A tryptophan on a loop near the start of the target chain was the landmark of this site, its broad aromatic ring lying beside a stretch of largely hydrophobic helical surface. The target was an AraC family transcriptional regulator from Streptomyces, possibly just one domain of it, and the binder was a 69-residue minibinder. All the structures and binding effects that follow were predicted by computation, and none was measured.

The target: MSTARALPWSVRDCAGHLGVSVSHLNEAVKAAMGRTPGELLRQARVHEAKRLLACTDLTVRQVADRVGFGDPAYFCRFFRRETGATPGDFRRGGGDIHHDHRIASIAPPGPAT

The starting binder: MNPKKKKRQIKRLLHIIIKIIKTIRKFRRDSDHHHHHDEDSSGKRYIARFLLRIAIKMFKRVKRKLSKQ

Structure prediction before any mutation:
């Protein structure tokens, strides 16, 4: 039986699986992209969370799980820290800026994804 | 930066990109064979997609730096 992780995967976890030091991974990613992998991961999580809150009916708990948080309370604190609003307030307060992304870009269910 | 130092830096970055890709492929193979319905696998899938995006962006930046020579 798998135990759910209380904390999301960190850059430290990633470096361990890659077999490199956290310092080495940070330096390489920053040199190539101008930002650390931790900053990029935070940004990616916030961006995906905003999309899910604006574009789906998933609960806040489900959104937290989708972006790698086992604890919805921690996700809410993280999201507020990063965006200035709670997930609920974001959804209620007009996260509908993405309404124009209804434009028919093809999004078929890809079998290889 | 002199060309030899720049070339060594780029080789180091490419090595890390390759390690990322190998690790992602290993995660997908192990998930398909042993732990298809493991609850931790959604977290691993998210991280694998993130790492792949990072590797692709790093590769594009390295190629762009090379072509500015």

That tryptophan was target W9. The binder's first helix lay along target L18, H24 and A28, its second crossed target M33, L40, L41, A44 and R45, and both reached W9. Each candidate was made by editing the best binder so far, the parent, and was compared with it.

The first candidate, G43Q in helix 2, was computed to be strongly favorable. Glycine had only grazed target W9, whereas glutamine rested against it and hydrogen-bonded to the backbone of target G68. A long side chain with a polar tip could apparently serve both purposes, and this candidate became the parent.

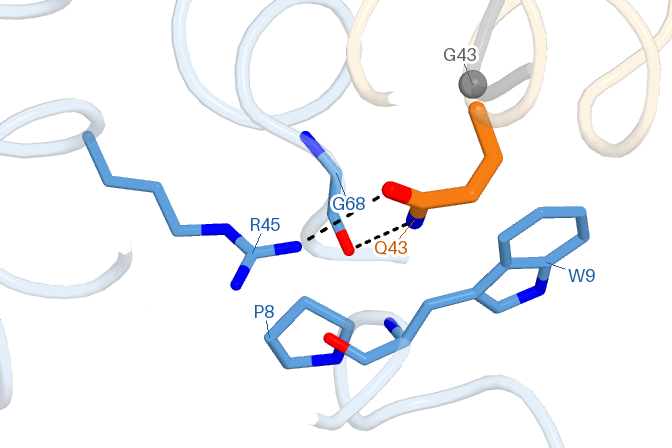
G43Q near target P8, W9, R45 and G68, with the old side chain gray, the new one orange and the target's residues blue. Dashes in these pictures mark polar contacts in a single prediction; the text counts only contacts that most of the models share.

With Q43N and F50I, both in helix 2, computed binding went down sharply. The binder could no longer be placed reliably. Asparagine may have been too short to reach target G68, and isoleucine may have covered target L40, L41 and A44 less well than phenylalanine, but the two effects could not be separated.

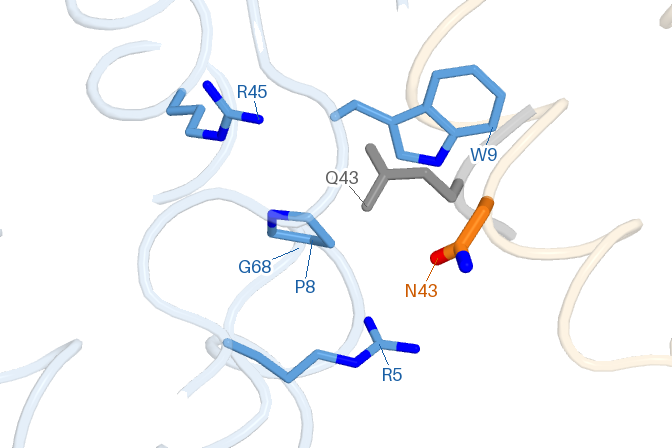
Q43N near target W9, R45 and G68.

K44H, next along helix 2, was expected to reduce affinity greatly. Lysine had lain against target W9, while histidine only brushed target H17. Binder F27 also left W9 and binder Q43 lost its bond to target G68, although new contacts formed elsewhere, including binder Y46 on W9. The long lysine chain seemed to help hold the original arrangement together.

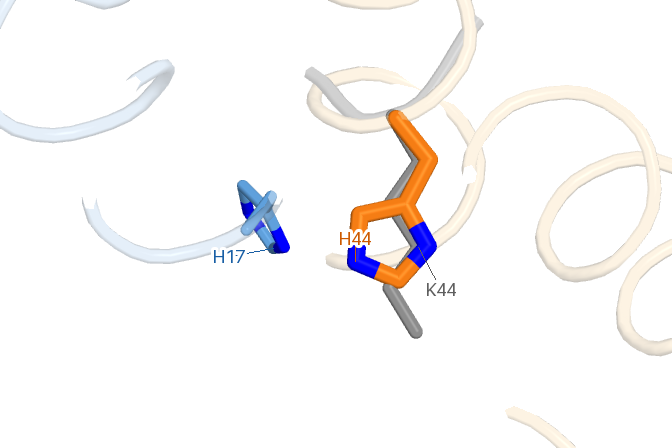
K44H near target H17, with the old binder laid onto the new pose.

In helix 1, I16S was computed to be highly unfavorable. Isoleucine had nestled against target V20 and H24, and with serine no dependable complex emerged. Because this edit came alone, it suggested that a small polar group could not replace hydrophobic bulk here.

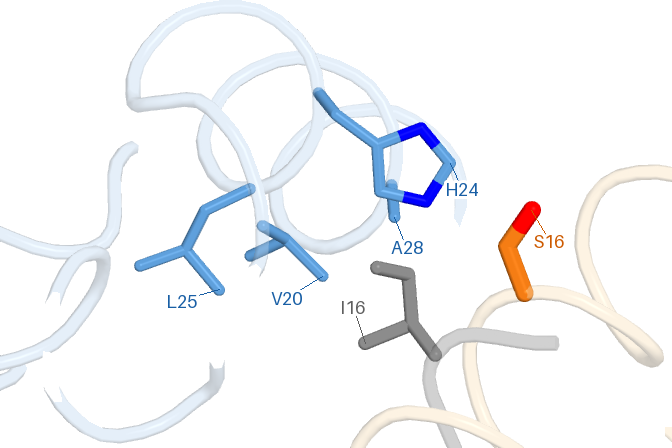
I16S near target V20, H24, L25 and A28.

The next candidate combined I20K in helix 1 with Y46L, R53H and K57Y in helix 2, and computed binding fell steeply. Its placement was uncertain. It had put a charge where isoleucine met target L18 and removed the ring that met target R45 and V67. Either could have hurt, as could the other edits.

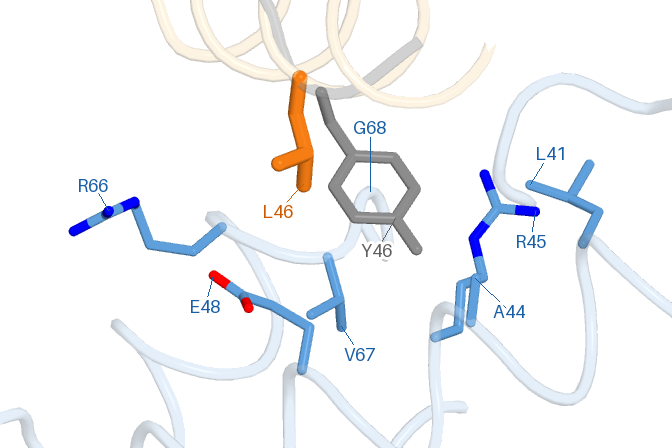
Y46L near target R45, E48 and V67, with the variant laid onto the earlier design's pose.

K19R in helix 1, H37D in the loop, and Y46F and R61Y in helix 2 were together expected to enhance affinity greatly. Arginine kept lysine's contact with target L18 and added a hydrogen bond to its backbone. Phenylalanine gave up tyrosine's bond to the backbone of target R45 but spread across A44, R45, E48 and V67. Binder Y61 settled onto target A31 and A32, which arginine had hardly reached, while position 37 stayed clear of the target.

Fuller coverage by the rings plausibly helped, even with binder E39 now near the like charge of target D65. No edit could take sole credit, and all four were carried forward.

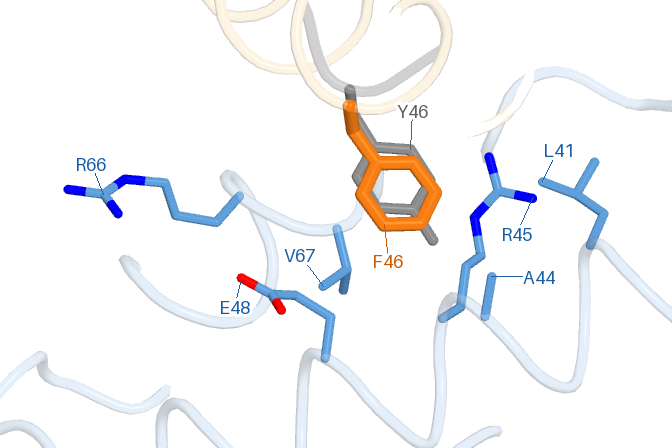
Y46F near target A44, R45, E48 and V67.

K57N, in helix 2, left computed binding essentially unchanged. Asparagine touched target M33 as lysine had, so the positive charge appeared dispensable. The parent was kept.

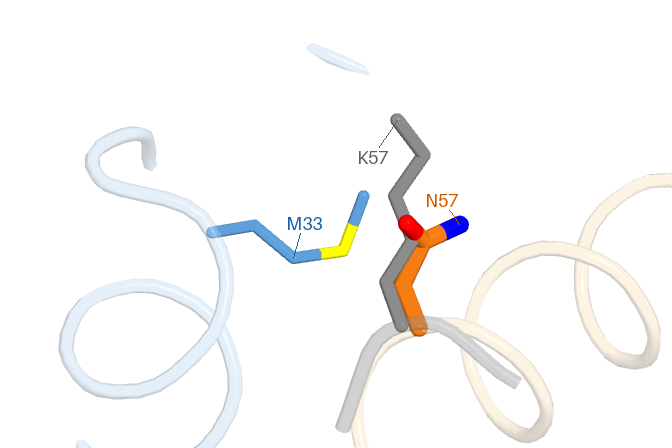
K57N beside target M33.

A candidate with S42Y, F46D, R49N and F50G, all in helix 2, was computed to be very unfavorable. It had no trustworthy bound arrangement. Serine's hydrogen bond to target D65 was given up, along with both rings covering the surface from target L40 to V67. Aspartate would also have sat near the acidic target E48, and glycine tends to weaken a helix, so there were several possible causes.

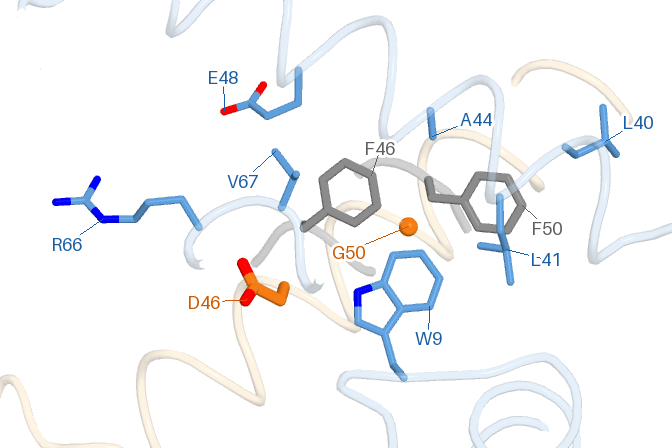
F46D and F50G near target L40, L41, A44, E48 and V67.

Computed binding also went far down with F50N and L51P in helix 2. The prediction could not settle on a complex. Asparagine was a poor chemical match for target L40 and L41. Binder L51 had only skimmed target L18, but a proline there could have distorted the helix itself.

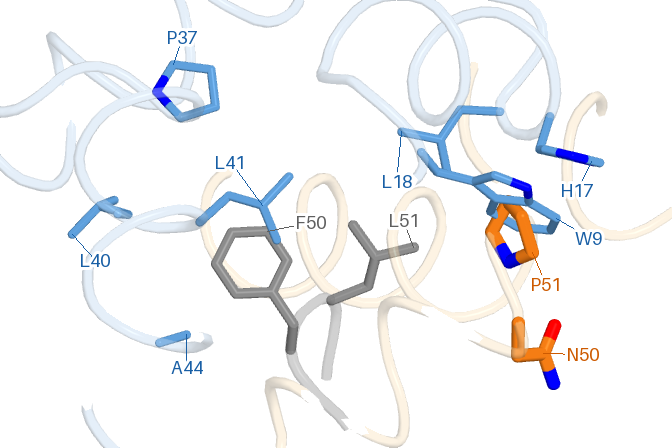
F50N and L51P near target L18, L40, L41 and A44, with the variant laid onto the earlier design's pose.

R12L and I20M, in helix 1, were computed to be favorable. Arginine had formed a salt bridge with target E27, and leucine instead lay against H24, E27 and A28. Methionine kept isoleucine's contact with target L18, while binder I47 slipped off target W9. Broader nonpolar contact may have outweighed an exposed ion pair, though neither edit was tested alone. This became the new parent.

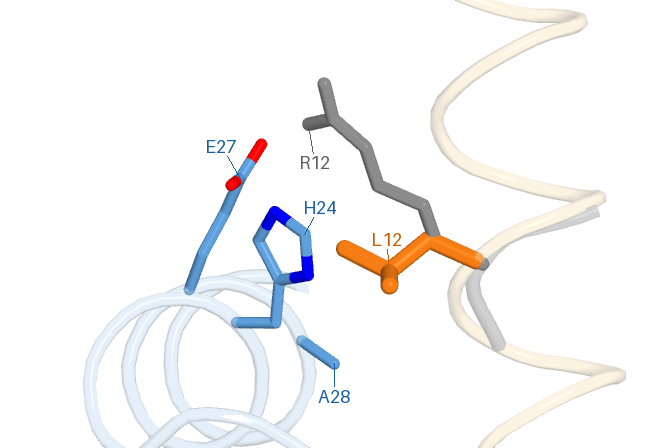
R12L near target H24, E27 and A28.

Combining T23L in helix 1 with S42H, F50K and I54K in helix 2 was expected to reduce affinity severely. No reliable pose was found. The edits removed the hydroxyls bonded to target D65 and the H17 backbone, and aimed lysines at target M33, L40 and L41, where burying a charge would probably be costly.

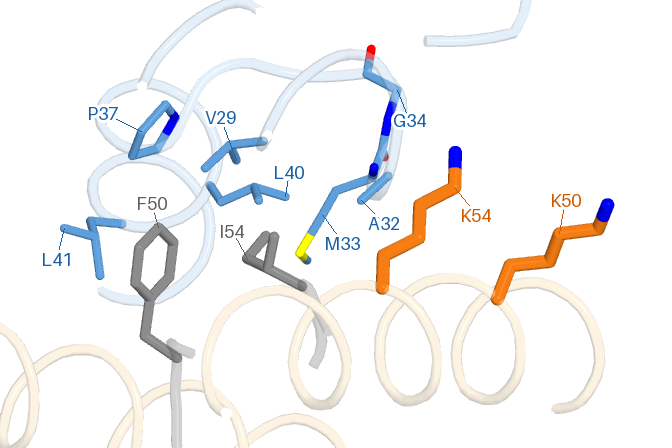
I54K and F50K near target M33, L40 and L41.

With R19F and F27I in helix 1, plus Q43R and R49E in helix 2, computed binding dropped a long way. The binder shifted. Position 19 lost its bond to the target L18 backbone and moved to C14 and H17, position 27 exchanged target W9 and H17 for P8, and position 49 lost its faint touch on target E48.

In the parent, binder Q43 had by then been hydrogen-bonded to target R45 and the W9 backbone. Arginine made neither bond and sat near target R5, a likely source of repulsion. Binder M20 and T23 also came away from target L18.

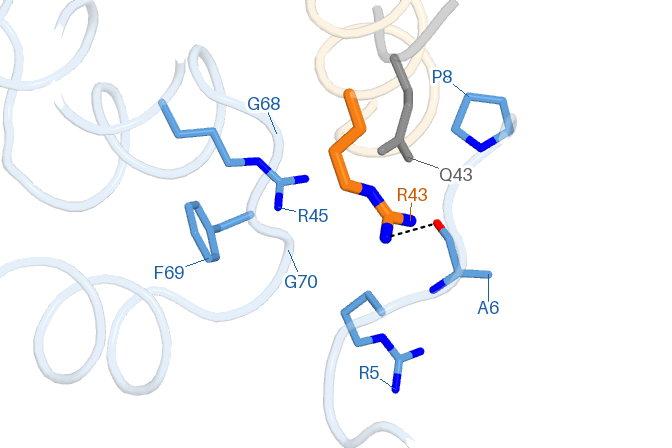
Q43R near target R5, P8, R45 and G68.

F46V, F50Y, I54Q and K57V, along helix 2, were computed to be strongly unfavorable. The binding position became uncertain. Valine offered less surface to target A44 and V67, while tyrosine and glutamine brought polar groups to the greasy patch around target L40. Even keeping a ring at position 50 was not enough in this company.

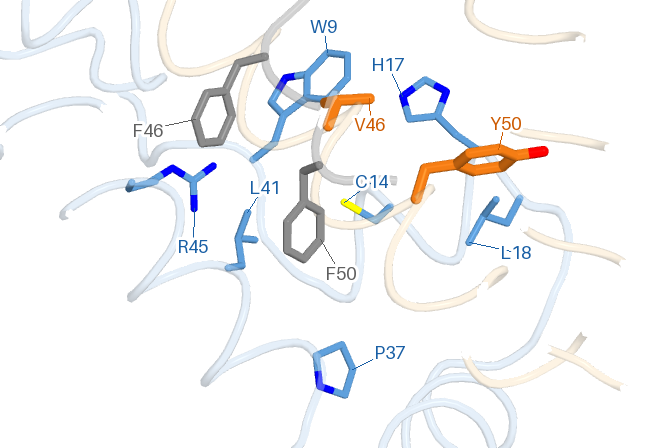
F50Y and F46V near target W9, L41 and R45, with the variant laid onto the earlier design's pose.

For I16L in helix 1 with Q43H in helix 2, the expected reduction in affinity was large. Leucine kept target V20 but traded A28 for L25, and binder L12 and M58 lost target A28 too. Histidine still touched target W9 and G68 and hydrogen-bonded to W9, but lacked the bond to R45. Either loss might have mattered.

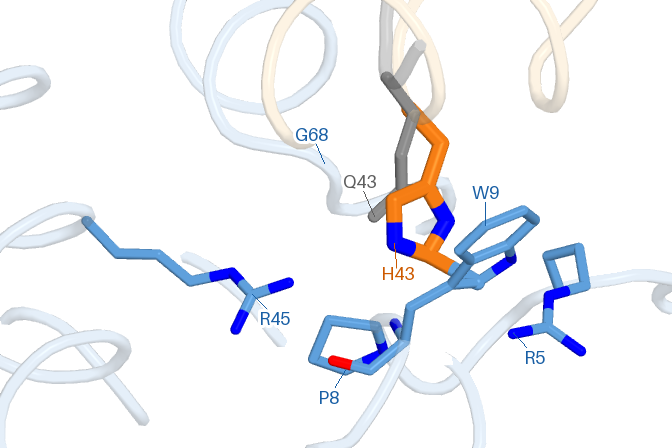
Q43H near target W9, R45 and G68.

F50H and L51T, in helix 2, sent computed binding down heavily. The complex could not be modelled with confidence. Histidine is smaller and more polar than phenylalanine, probably a disadvantage against target L40, L41 and A44, and threonine, near target L18, suits a helix less well than leucine.

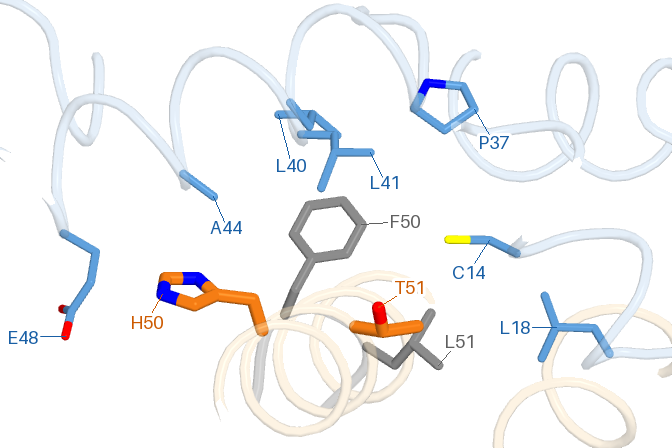
F50H and L51T near target L18, L40, L41 and A44, with the variant laid onto the earlier design's pose.

I16V in helix 1 with I47R in helix 2 was computed to be about neutral. Valine lost target V20 but held A28, and position 47 moved from target C14 to W9. Binder S42 lost target D65 and Q43 lost W9, while binder F46 gained target L41 and F50 gained W9. These exchanges may have balanced out, and the parent stayed.

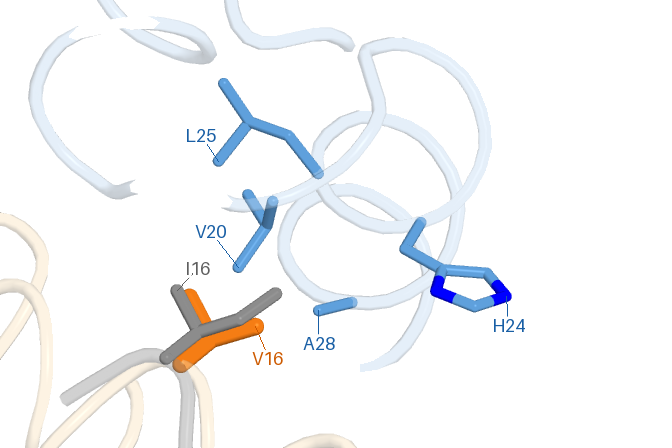
I16V near target V20, H24, L25 and A28.

K57E, in helix 2, was expected to leave affinity about where it was. Glutamate kept the contact with target M33 and also reached P108. Even reversing the charge seemed to matter little here, and the edit was not retained.

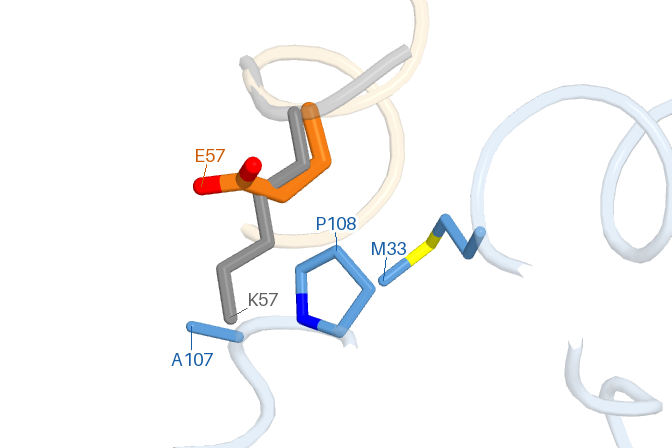
K57E near target M33, A107 and P108.

L12V in helix 1, with E39A, S42Y and M58Q in helix 2, was computed to be markedly unfavorable. Valine lost leucine's hold on target H24, E27 and A28. Alanine came to touch target D65, tyrosine exchanged the bond to D65 for one to E48 and leaned on L52 and R66, and glutamine bonded to the backbone of target A28, which methionine had covered. Meanwhile binder T23 left target L18 and Q43 left W9. The new contacts apparently did not repay those lost.

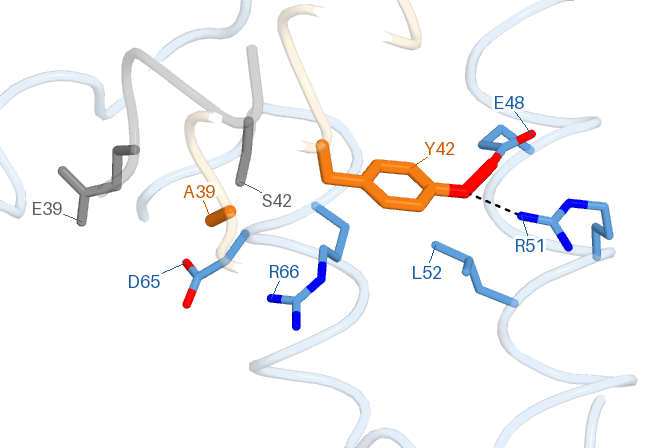
S42Y and E39A near target E48, L52, D65 and R66.

The best design overall therefore carried R12L, K19R, I20M, H37D, G43Q, Y46F and R61Y. It was expected to bind far more strongly than the start, with a confidently predicted interface.

Its sequence: MNPKKKKRQIKLLLHIIIRMIKTIRKFRRDSDHHHHDDEDSSQKRFIARFLLRIAIKMFKYVKRKLSKQ

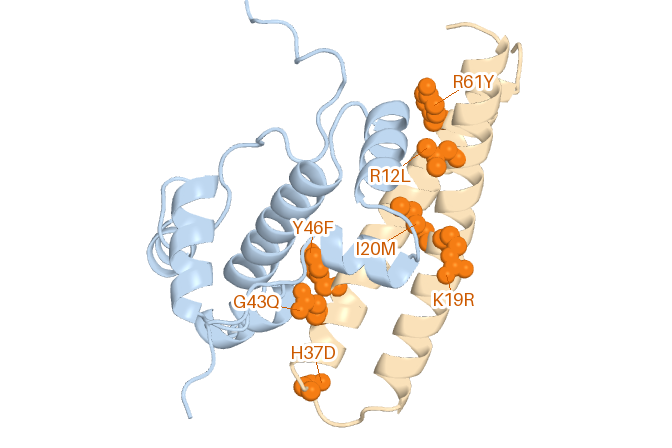
The whole final complex, with the target pale blue, the binder pale orange and the side chains that differ from the start as orange spheres.

So what did this target want from a binder? Around target W9, the predictions favored glutamine at binder position 43 and lysine at 44, the positions best supported by single edits along with 16, with binder F27 alongside. On helix 2, they favored phenylalanines at 46 and 50 and isoleucine at 54, covering target M33, L40, L41, A44 and V67. Every candidate that replaced F50 fared far worse, though always with other edits present. Binder M58 and Y61 extended the cover over target A28, A31 and A32.

On helix 1, the predictions favored leucine at 12 and isoleucine at 16, or possibly valine there, against target A28 and its neighbors. Binder M20 supplied nonpolar contact with target L18, while R19 and T23 bonded to the nearby target backbone. Position 57 tolerated positive, neutral and negative polar side chains. The predictions argued against serine at 16 and histidine at 44 and, less directly, against charges or small polar groups on the hydrophobic face, arginine near target R5, and glycine or proline in the middle of helix 2.